The target is the probable FAD-linked sulfhydryl oxidase OPG072.

Target sequence: MNPKHWGRAVWTIIFIVLSQAGLDGNIEACKRKLYTIVSTLPCPACRRHATIAIEDNNVMSSDDLNYIYYFFIRLFNNLASDPKYAIDVTKVNPL

Starting antibody Fv, with heavy (HC) and light (LC) chains each numbered sequentially: VH: QVQLVQSGAEVKKPGASVKVSCKAFGYTFTKYLIHWVRQAPGQGLEWVGWISPNSGKTNYAQKFQGRVTMTRDTSISTAYMELSRLRSDDTAVYYCARPGRRWSGFDIWGQGTMVTVSS VL: DIQMTQSPSSVSASVGDRVTIACRASESYVIPVNWYQQRPGKAPQLLIYATSKLQSGVPSRFSGSGSGTDFTLTINSLQPEDFATYYCQQGLRDTWTFGGGTKLEIK

Co-folded model of the target and the binder:
């Protein structure tokens, strides 16, 4: 399936999960949900890229929600091949 | 009122260790990270690392790996930073700071603890 | 690791002037920047987070902007209490980096 078709929906779900963690402080549940989301993406190359990136950047061992938030914005932008759909992190509201 | 209150100034000899405390008031201690930042006299700010009071997890700047240990006691809402094998260039003010809940910058800072390392 | 280069390292200006401080990141990861003010003998205080958002209680004469690797802090109509050192901050790979600082001296 073309990432153009599912990318915005997946990002919306990722943003909701991160926003809830910002409110309730449950960082471990947040990380587990995010890992599950990206490891079940429709695109096998996307799944492999995402899980390798998470490992290489120590995301699962971090409790720094600011870092985790911007990591996933960058990950989404790397998966989006069309710059029209890229997220400008300097304009995204932290919750 | 939300605040972080640090232990008093320390004077140490090279090779010794120092342990600085940071007590939190007015908020739920376990819901926020505690960062440590130092500043040598006349110099800029240098990030040392963070501790999660909830999990006890830590992350240290590479420069301090092997010499810094961060701990906390959640029963008294207090974080600690211990720096070992002190050198004269560890002379600095050491701050604890809390990031905002909504992944903003460090919005609450302690008053700082001067650590002087001299022979 | 990210290196943050601030310029100028110091600036002298008069009350009422407009001052602009620059911060450049060594890597182009499109990561937002925070700005801090530190008055002599005091702990730093957060001014700007997420590149352009004012912290609560910060006067509107402060503003932040930028993208990519280039970020600015602007003080419109400089006041005597703005005499301080200013630091930018950015994080990558679960670590944080401050710029070298810009000392603002009032003539």
């Amino acid at each position: 399936m073309n990432p153009k078709h599912w990318g915005r929906a997946v990002w919306t779900i990722i943003f909701i999960v991160l926003s809830q963690a910002g409110l309730d402080g449950n960082i471990e549940a947040c990380k587990r949900k995010l890992y599950t989301i990206v490891s079940t993406l429709p695109c096998p190359a996307c799944r492999r890229h995402a899980t390798i990136a998470i490992e290489d950047n120590n995301v699962m061992s971090s409790d720094d929600l600011n870092y985790i938030y911007y990591f996933f914005i960058r990950l989404f932008n790397n998966l989006a091949s069309d710059p029209k759909y890229a997220i400008d992190v300097t304009k995204v509201n932290p919750l | 009122q939300v605040q972080l209150v640090q232990s008093g100034a320390e004077v140490k000899k090279p090779g010794a260790s120092v342990k600085v405390s940071c007590k939190a008031f007015g908020y739920t201690f376990t819901k926020y990270l505690i960062h440590w930042v130092r500043q040598a006299p006349g110099q800029g700010l240098e990030w040392v690392g963070w501790i999660s009071p909830n999990s006890g997890k830590t992350n240290y700047a590479q420069k301090f790996q092997g010499r810094v240990t961060m701990t906390r006691d959640t029963s008294i809402s207090t974080a600690y930073m211990e720096l070992s094998r002190l050198r004269s260039d560890d002379t600095a003010v050491y701050y604890c700071a809390r990031p905002g809940r909504r992944w903003s910058g460090f919005d609450i800072w302690g008053q700082g603890t001067m650590v002087t390392v001299s022979s | 690791d990210i290196q943050m280069t601030q310029s100028p390292s110091s600036v002298s200006a008069s009350v009422g002037d407009r001052v602009t401080i620059a911060c450049r990141a060594s890597e182009s990861y499109v990561i937002p920047v925070n700005w801090y003010q530190q008055r002599p003998g005091k702990a730093p205080q957060l001014l700007i987070y997420a590149t352009s958002k004012l912290q609560s209680g910060v006067p509107s004469r402060f503003s932040g902007s930028g993208s990519g690797t280039d970020f600015t802090l602007t003080i419109n109509s400089l006041q005597p209490e703005d005499f301080a050192t200013y630091y930018c901050q950015q994080g990558l790979r679960d670590t944080w980096t401050f710029g070298g600082g810009t000392k603002l001296e009032i003539k």

All structures and shifts in binding described here are computed, and none has been checked by experiment.

## Round 1: HC 57, LC 32 and 51

This round changes HC lysine 57 to leucine, LC proline 32 to isoleucine and LC threonine 51 to serine. Lys57 forms salt bridges with target Glu28 and Asp63, Pro32 rests on target Tyr70 and Val89, and Thr51 grazes target Thr90.

Introducing these changes lowers predicted affinity, so the starting design remains the running best. No reliable pose emerges. Leucine cannot form salt bridges, a plausible cost, though the other changes may contribute.

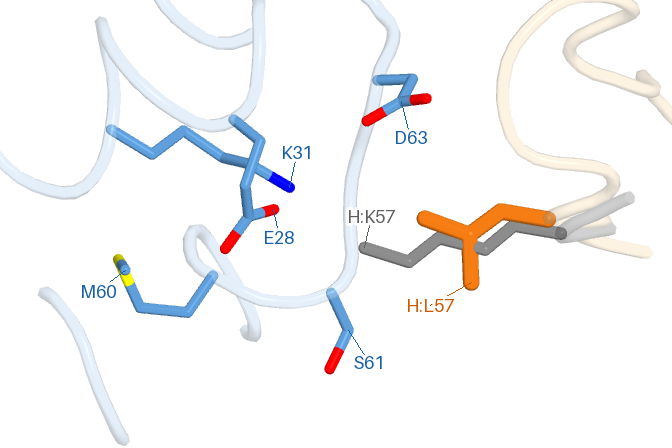
HC lysine 57 to leucine near target Glu28 and Asp63, with the old side chain gray, the new one orange and target residues blue. Dashes in these pictures mark polar contacts in a single prediction; the description keeps to bonds found in a majority of the models.

## Round 2: LC 30

The only change is LC valine 30 to isoleucine, which lengthens a side chain lying against target Val89.

The resulting complex is likely about as tight as with the running best, and the change is not kept. Ile30 meets target Tyr67, Tyr70, Phe71 and Arg74 instead, so touching more residues need not bring a benefit.

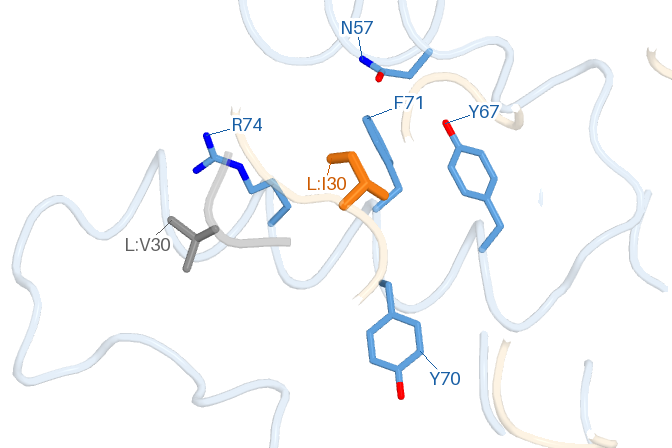
LC valine 30 to isoleucine near target Tyr67, Tyr70, Phe71 and Arg74, with the old binder overlaid on the new pose.

## Round 3: HC 57, LC 53 and 92

The changes are HC lysine 57 to histidine, LC lysine 53 to leucine and LC leucine 92 to tryptophan. Lys57 pairs with target Glu28 and Asp63, Lys53 hydrogen-bonds to target Asn93 and touches Pro94, and Leu92 brushes target Tyr67 and Arg74.

As a result, much predicted affinity is lost, and the variant is dropped. Its placement is uncertain, but mostly neutral histidine and nonpolar leucine are probably poor substitutes for the lysines' polar contacts.

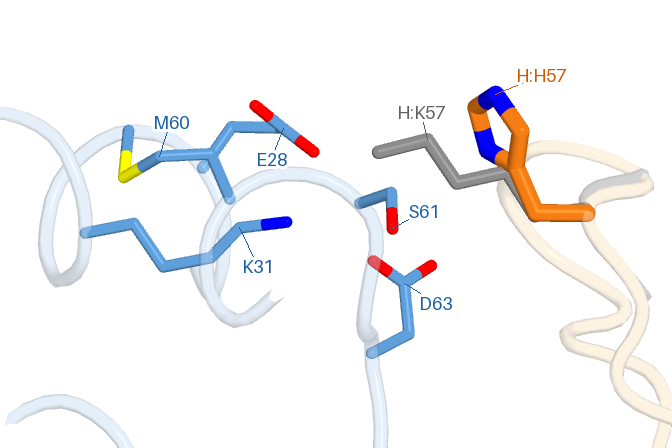
HC lysine 57 to histidine, overlaid on the earlier pose near target Glu28 and Asp63.

## Round 4: HC 57

Changing HC lysine 57 to phenylalanine tests the partner of target Glu28 and Asp63 on its own.

Introducing phenylalanine sharply lowers predicted affinity, so lysine stays. Although no dependable pose results, the loss traces to this position, suggesting that the two target acids favor a positive partner over a neutral ring.

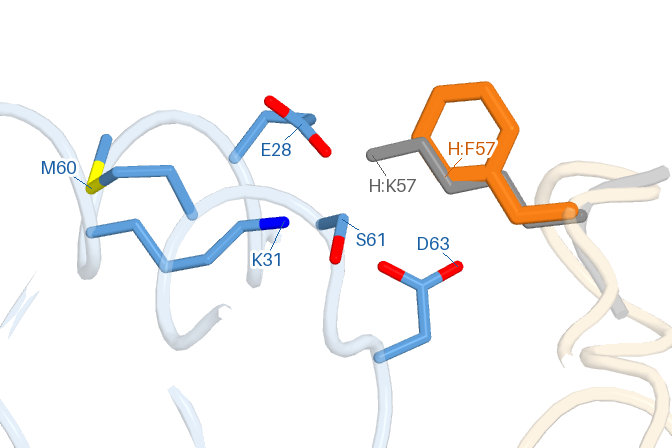
HC lysine 57 to phenylalanine near target Glu28, Lys31 and Asp63.

## Round 5: HC 57 and 103, LC 96

This round changes HC lysine 57 to arginine, HC tryptophan 103 to phenylalanine and LC tryptophan 96 to tyrosine. Lys57 bridges target Glu28 and Asp63. Trp103 lies against target Asn66, Tyr69 and Pro94, its backbone hydrogen-bonding to that asparagine, while Trp96 hydrogen-bonds to target Asp64.

The complex bearing these changes is likely far tighter, and the variant becomes the running best. Arg57 keeps both salt bridges and adds contact with target Ser61. Phe103 stays on target Tyr69 and Pro94, and Tyr96 hydrogen-bonds to both target Asp64 and Asn66. LC Asp94 loses its bond to target Ser62 but escapes the like charge of Asp64. Arginine's broad charged group and tyrosine's hydroxyl may suit this polar patch, though no single change can be credited.

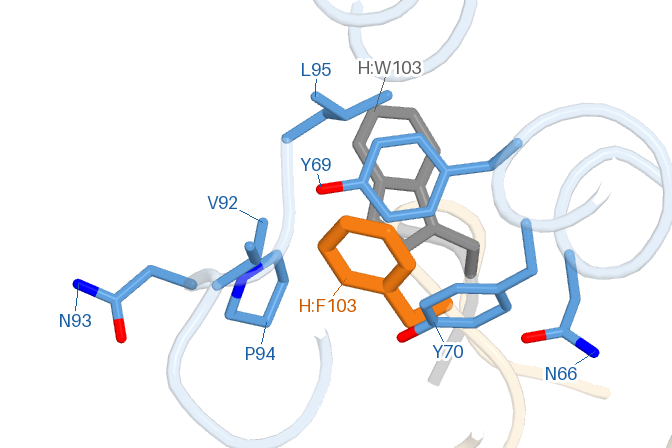
HC tryptophan 103 to phenylalanine near target Asn66, Tyr69 and Pro94.

## Round 6: HC 55 and 101, LC 32

The changes are HC serine 55 to asparagine, HC arginine 101 to histidine and LC proline 32 to tryptophan. Ser55 hydrogen-bonds to target Asp63, and Arg101 to the target backbone at Gly22 and Leu23. Pro32 sits on target Tyr70.

Considerable predicted affinity is lost as a result, and nothing carries forward. Asn55 keeps serine's bond, His101 bonds only to target Gly22, and Trp32 meets target Tyr69 and Val92 instead. Replacing compact proline with a bulky ring may disturb the loop's fit.

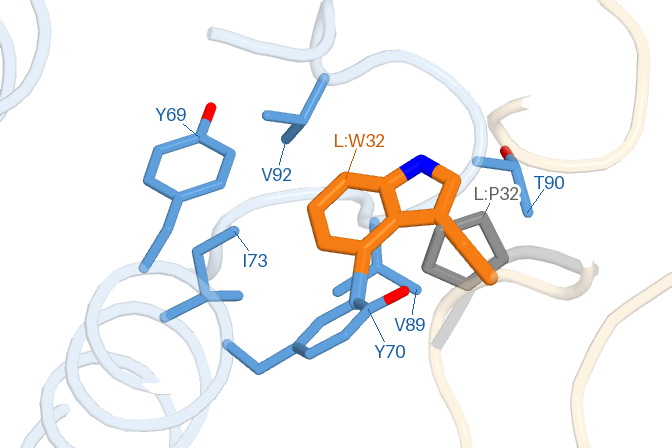
LC proline 32 to tryptophan near target Tyr69, Tyr70 and Val92.

## Round 7: LC 94

Changing LC aspartate 94 to arginine reverses the charge of a residue resting on target Tyr67.

Introducing arginine greatly lowers predicted affinity, so aspartate stays. A positive charge might seem attractive with target Asp64 nearby, and there is no trustworthy pose to explain the loss. Arginine may simply be too long here.

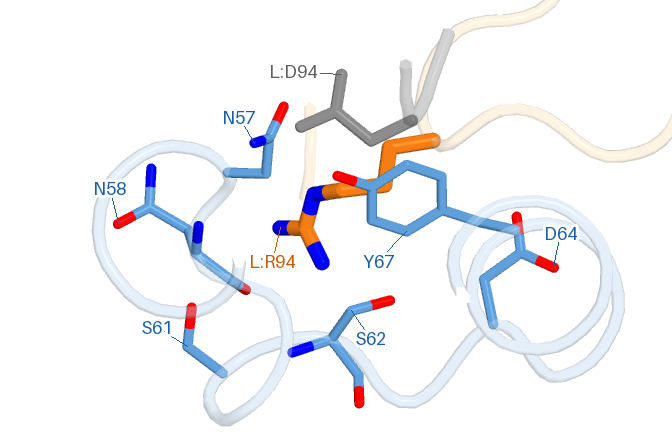
LC aspartate 94 to arginine, overlaid on the earlier pose near target Ser62, Asp64 and Tyr67.

## Round 8: HC 57, 101 and 102

The HC changes are arginine 57 to lysine, arginine 101 to tyrosine and arginine 102 to leucine. Arg57 engages target Glu28, Asp63 and Ser61, Arg101 bonds to the target backbone at Gly22 and Leu23, and Arg102 touches target Pro94.

This complex is likely looser than with the running best, which stands. Lys57 keeps the salt bridges but loses target Ser61, Tyr101 leans on target Gly22 and Pro94, and Leu102 meets target Leu65. The lost backbone bonds or the slimmer lysine could be responsible.

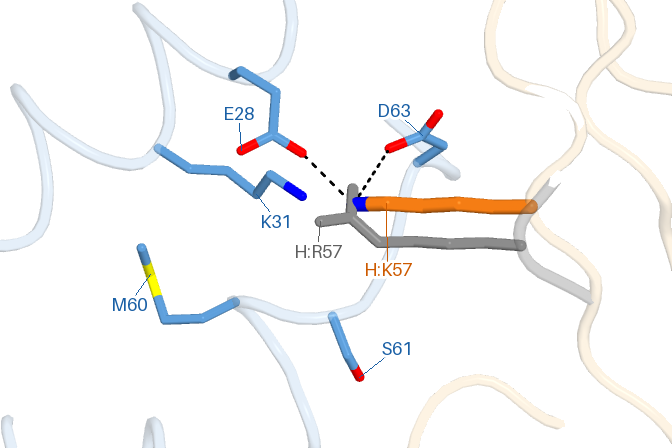
HC arginine 57 to lysine near target Glu28, Ser61 and Asp63.

## Round 9: LC 30, 52 and 53

The LC changes are valine 30 to leucine, serine 52 to asparagine and lysine 53 to arginine. Val30 contacts target Asp88 and Val89, Ser52 has no lasting partner, and Lys53 skims target Asn93.

Predicted affinity is neither clearly gained nor lost, and the running best stands. Arg53 hydrogen-bonds to target Asn93 and touches Pro94, Leu30 only grazes target Asn77 and Val89, and Asn52 stays free. Small gains and losses may cancel.

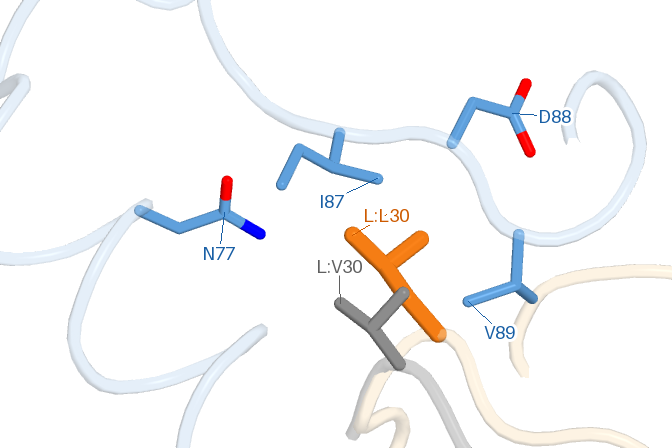
LC valine 30 to leucine near target Asn77, Asp88 and Val89.

## Round 10: HC 101 and 102, LC 31

This round changes HC arginine 101 to histidine, HC arginine 102 to methionine and LC isoleucine 31 to tryptophan. Arg101 bonds to the target backbone at Gly22 and Leu23, Arg102 touches target Pro94, and Ile31 meets target Tyr70.

Introducing all three markedly lowers predicted affinity, and they are discarded. The binder sits differently, with His101 on target Tyr67 and Tyr70, Met102 on target Tyr70, Phe71 and Arg74, and Trp31 on target Arg74, Asn77 and Asn78. These contacts apparently cannot replace the earlier arrangement.

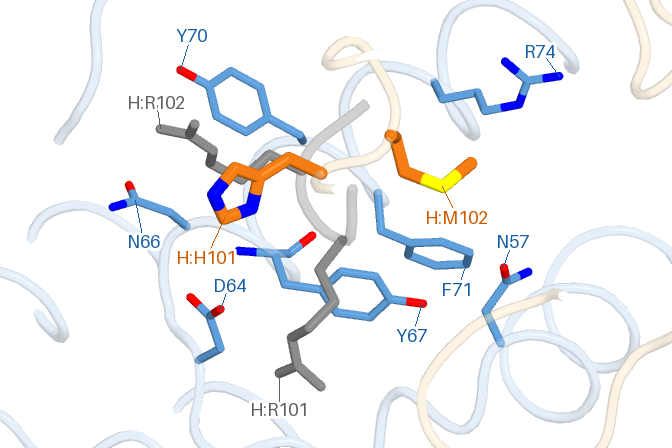
HC arginine 101 to histidine and arginine 102 to methionine near target Tyr67, Tyr70 and Arg74, with the old binder overlaid on the new pose.

## Round 11: HC 31, 52 and 57

The HC changes are lysine 31 to tyrosine, serine 52 to arginine and arginine 57 to tyrosine. HC Lys31 brushes target Asp24, Ser52 hydrogen-bonds to target Asp63, and Arg57 pairs with target Glu28 and Asp63.

The complex is likely far looser than with the running best, which is retained. No convincing pose is found. Tyrosine removes the charge at 57, and arginine at 52 may crowd target Asp63 rather than compensate.

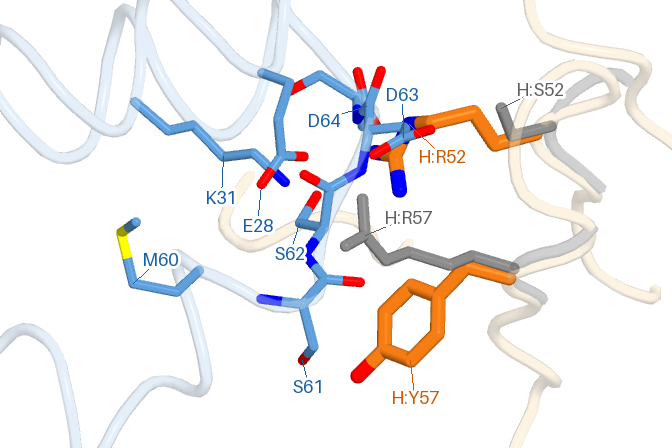
HC arginine 57 to tyrosine and serine 52 to arginine, overlaid on the earlier pose near target Glu28 and Asp63.

## Round 12: HC 33, 101 and 103

Here the HC changes are leucine 33 to proline, arginine 101 to phenylalanine and phenylalanine 103 to glutamate. Leu33 covers target Asp63 and Asp64, Arg101 bonds to the target backbone at Gly22 and Leu23, and Phe103 rests on target Tyr69 and Pro94.

As a result, predicted affinity falls steeply, and none is kept. With the pose unresolved, causes are tentative: proline may distort the backbone, and glutamate brings charge to a largely nonpolar contact.

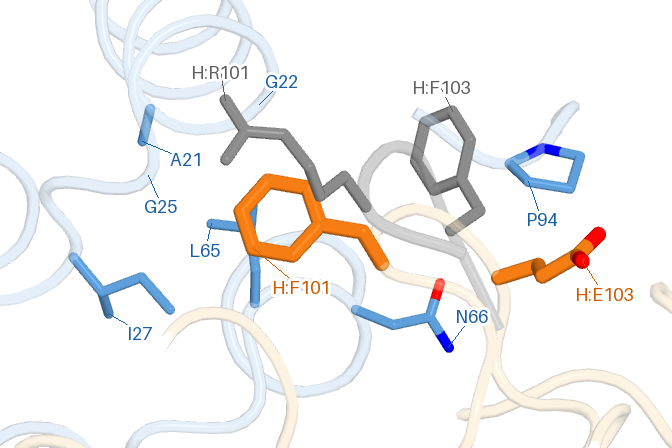
HC arginine 101 to phenylalanine and phenylalanine 103 to glutamate near target Gly22, Leu65 and Pro94.

## Round 13: LC 29

The single change is LC tyrosine 29 to aspartate, replacing a ring that lies against target Arg74.

Introducing aspartate raises predicted affinity, giving a new running best. Asp29 only just reaches target Arg74, while LC Asp94 regains its hydrogen bond to target Ser62 and again approaches Asp64. The contacts do not clearly explain the gain. No salt bridge forms, although longer-range attraction to the arginine may help.

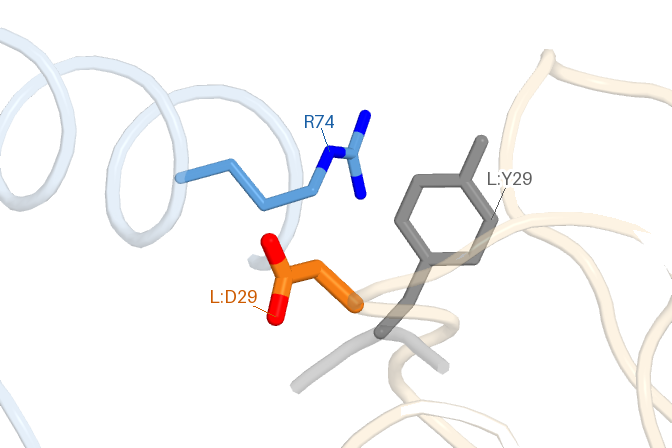
LC tyrosine 29 to aspartate beside target Arg74.

## Round 14: HC 99, LC 92 and 93

The changes are HC proline 99 to glycine, LC leucine 92 to aspartate and LC arginine 93 to threonine. Pro99 has no stable target contact, Leu92 leans on target Arg74, and Arg93 skims target Tyr67.

The resulting complex is likely much looser, so the running best stands. Asp92 forms a salt bridge with target Arg74 and Thr93 still skims target Tyr67, but HC Phe103 loses the contacts with target Leu18 and Leu65 that it has in the running best. Glycine may loosen the loop carrying Phe103, outweighing the new bridge.

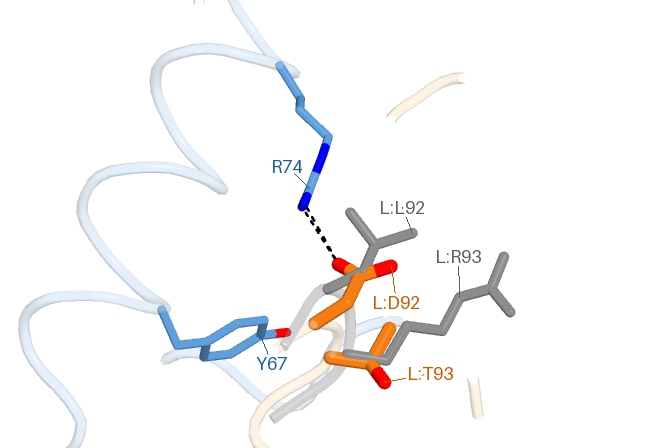
LC leucine 92 to aspartate and arginine 93 to threonine near target Tyr67 and Arg74.

## Round 15: LC 96

Changing LC tyrosine 96 to phenylalanine alters a residue that hydrogen-bonds to target Asp64.

Much predicted affinity is lost through this one change, and tyrosine stays. Phe96 scarcely reaches target Asp64, and HC Phe103 again leaves target Leu18 and Leu65. Since only a hydroxyl is removed, its hydrogen bond probably anchors this region.

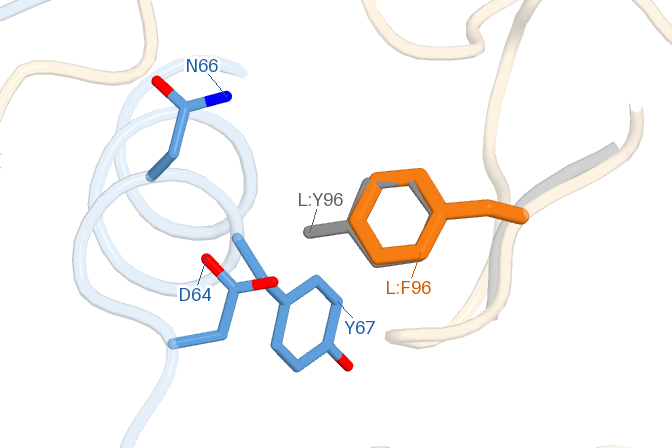
LC tyrosine 96 to phenylalanine near target Asp64, Asn66 and Tyr67.

## Round 16: HC 31 and 50, LC 53

This round changes HC lysine 31 to asparagine, HC tryptophan 50 to threonine and LC lysine 53 to tryptophan. HC Lys31 bonds to the target backbone at Leu23 and touches Asp24 and Gly25. Trp50 spans target Ser62, Asp63 and Asp64, and Lys53 bonds to the target backbone at Val92.

Introducing these changes strongly lowers predicted affinity, and they are dropped. Asn31 and Thr50 make no lasting contact, while Trp53 settles on target Asn93 and Pro94. The shorter HC side chains probably cannot reach their former partners.

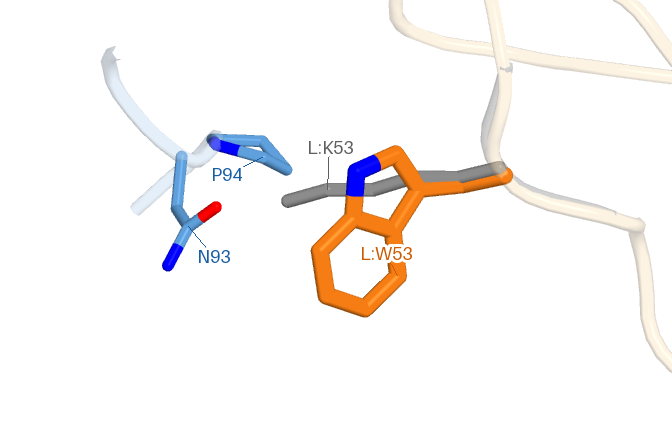
LC lysine 53 to tryptophan near target Asn93 and Pro94, with the old binder overlaid on the new pose.

## What the predictions favor

The best design comes from round 13 and is predicted to bind far more tightly than the start. It carries HC Arg57, HC Phe103 and LC Tyr96 from round 5, plus LC Asp29.

Final sequence: VH: QVQLVQSGAEVKKPGASVKVSCKAFGYTFTKYLIHWVRQAPGQGLEWVGWISPNSGRTNYAQKFQGRVTMTRDTSISTAYMELSRLRSDDTAVYYCARPGRRFSGFDIWGQGTMVTVSS VL: DIQMTQSPSSVSASVGDRVTIACRASESDVIPVNWYQQRPGKAPQLLIYATSKLQSGVPSRFSGSGSGTDFTLTINSLQPEDFATYYCQQGLRDTYTFGGGTKLEIK

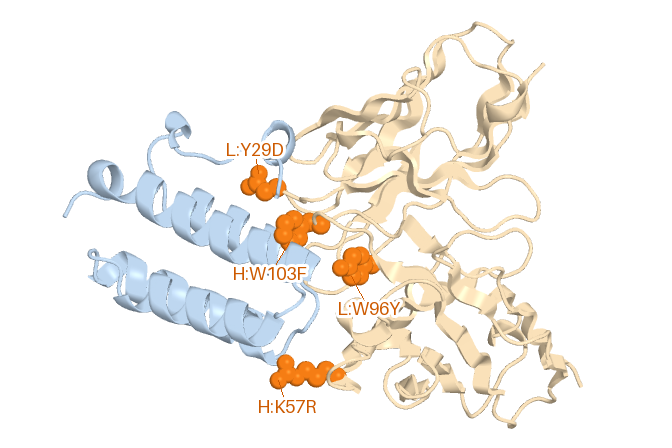
The final complex, with the target pale blue, the binder pale orange and side chains that differ from the start as orange spheres.

Around target Glu28, Asp63 and Asp64, the predictions favor a positive side chain at HC 57, probably arginine, and a hydrogen-bonding ring such as tyrosine at LC 96. Single changes support both needs. They also favor aspartate over tyrosine at LC 29, near target Arg74, and aspartate over arginine at LC 94.

Combined changes give weaker support for small hydrogen-bonding residues at HC 52 and 55 beside target Asp63, with HC Leu33 and Trp50 covering the same stretch. They likewise suggest a nonpolar ring at HC 103 against target Leu18, Leu65 and Tyr69, and compact proline at LC 32 on target Tyr70.

The clearest things to avoid are a neutral residue at HC 57, arginine at LC 94 and loss of the hydrogen bond at LC 96. Replacing HC Pro99 or Arg101 also looks risky, though neither is tested alone.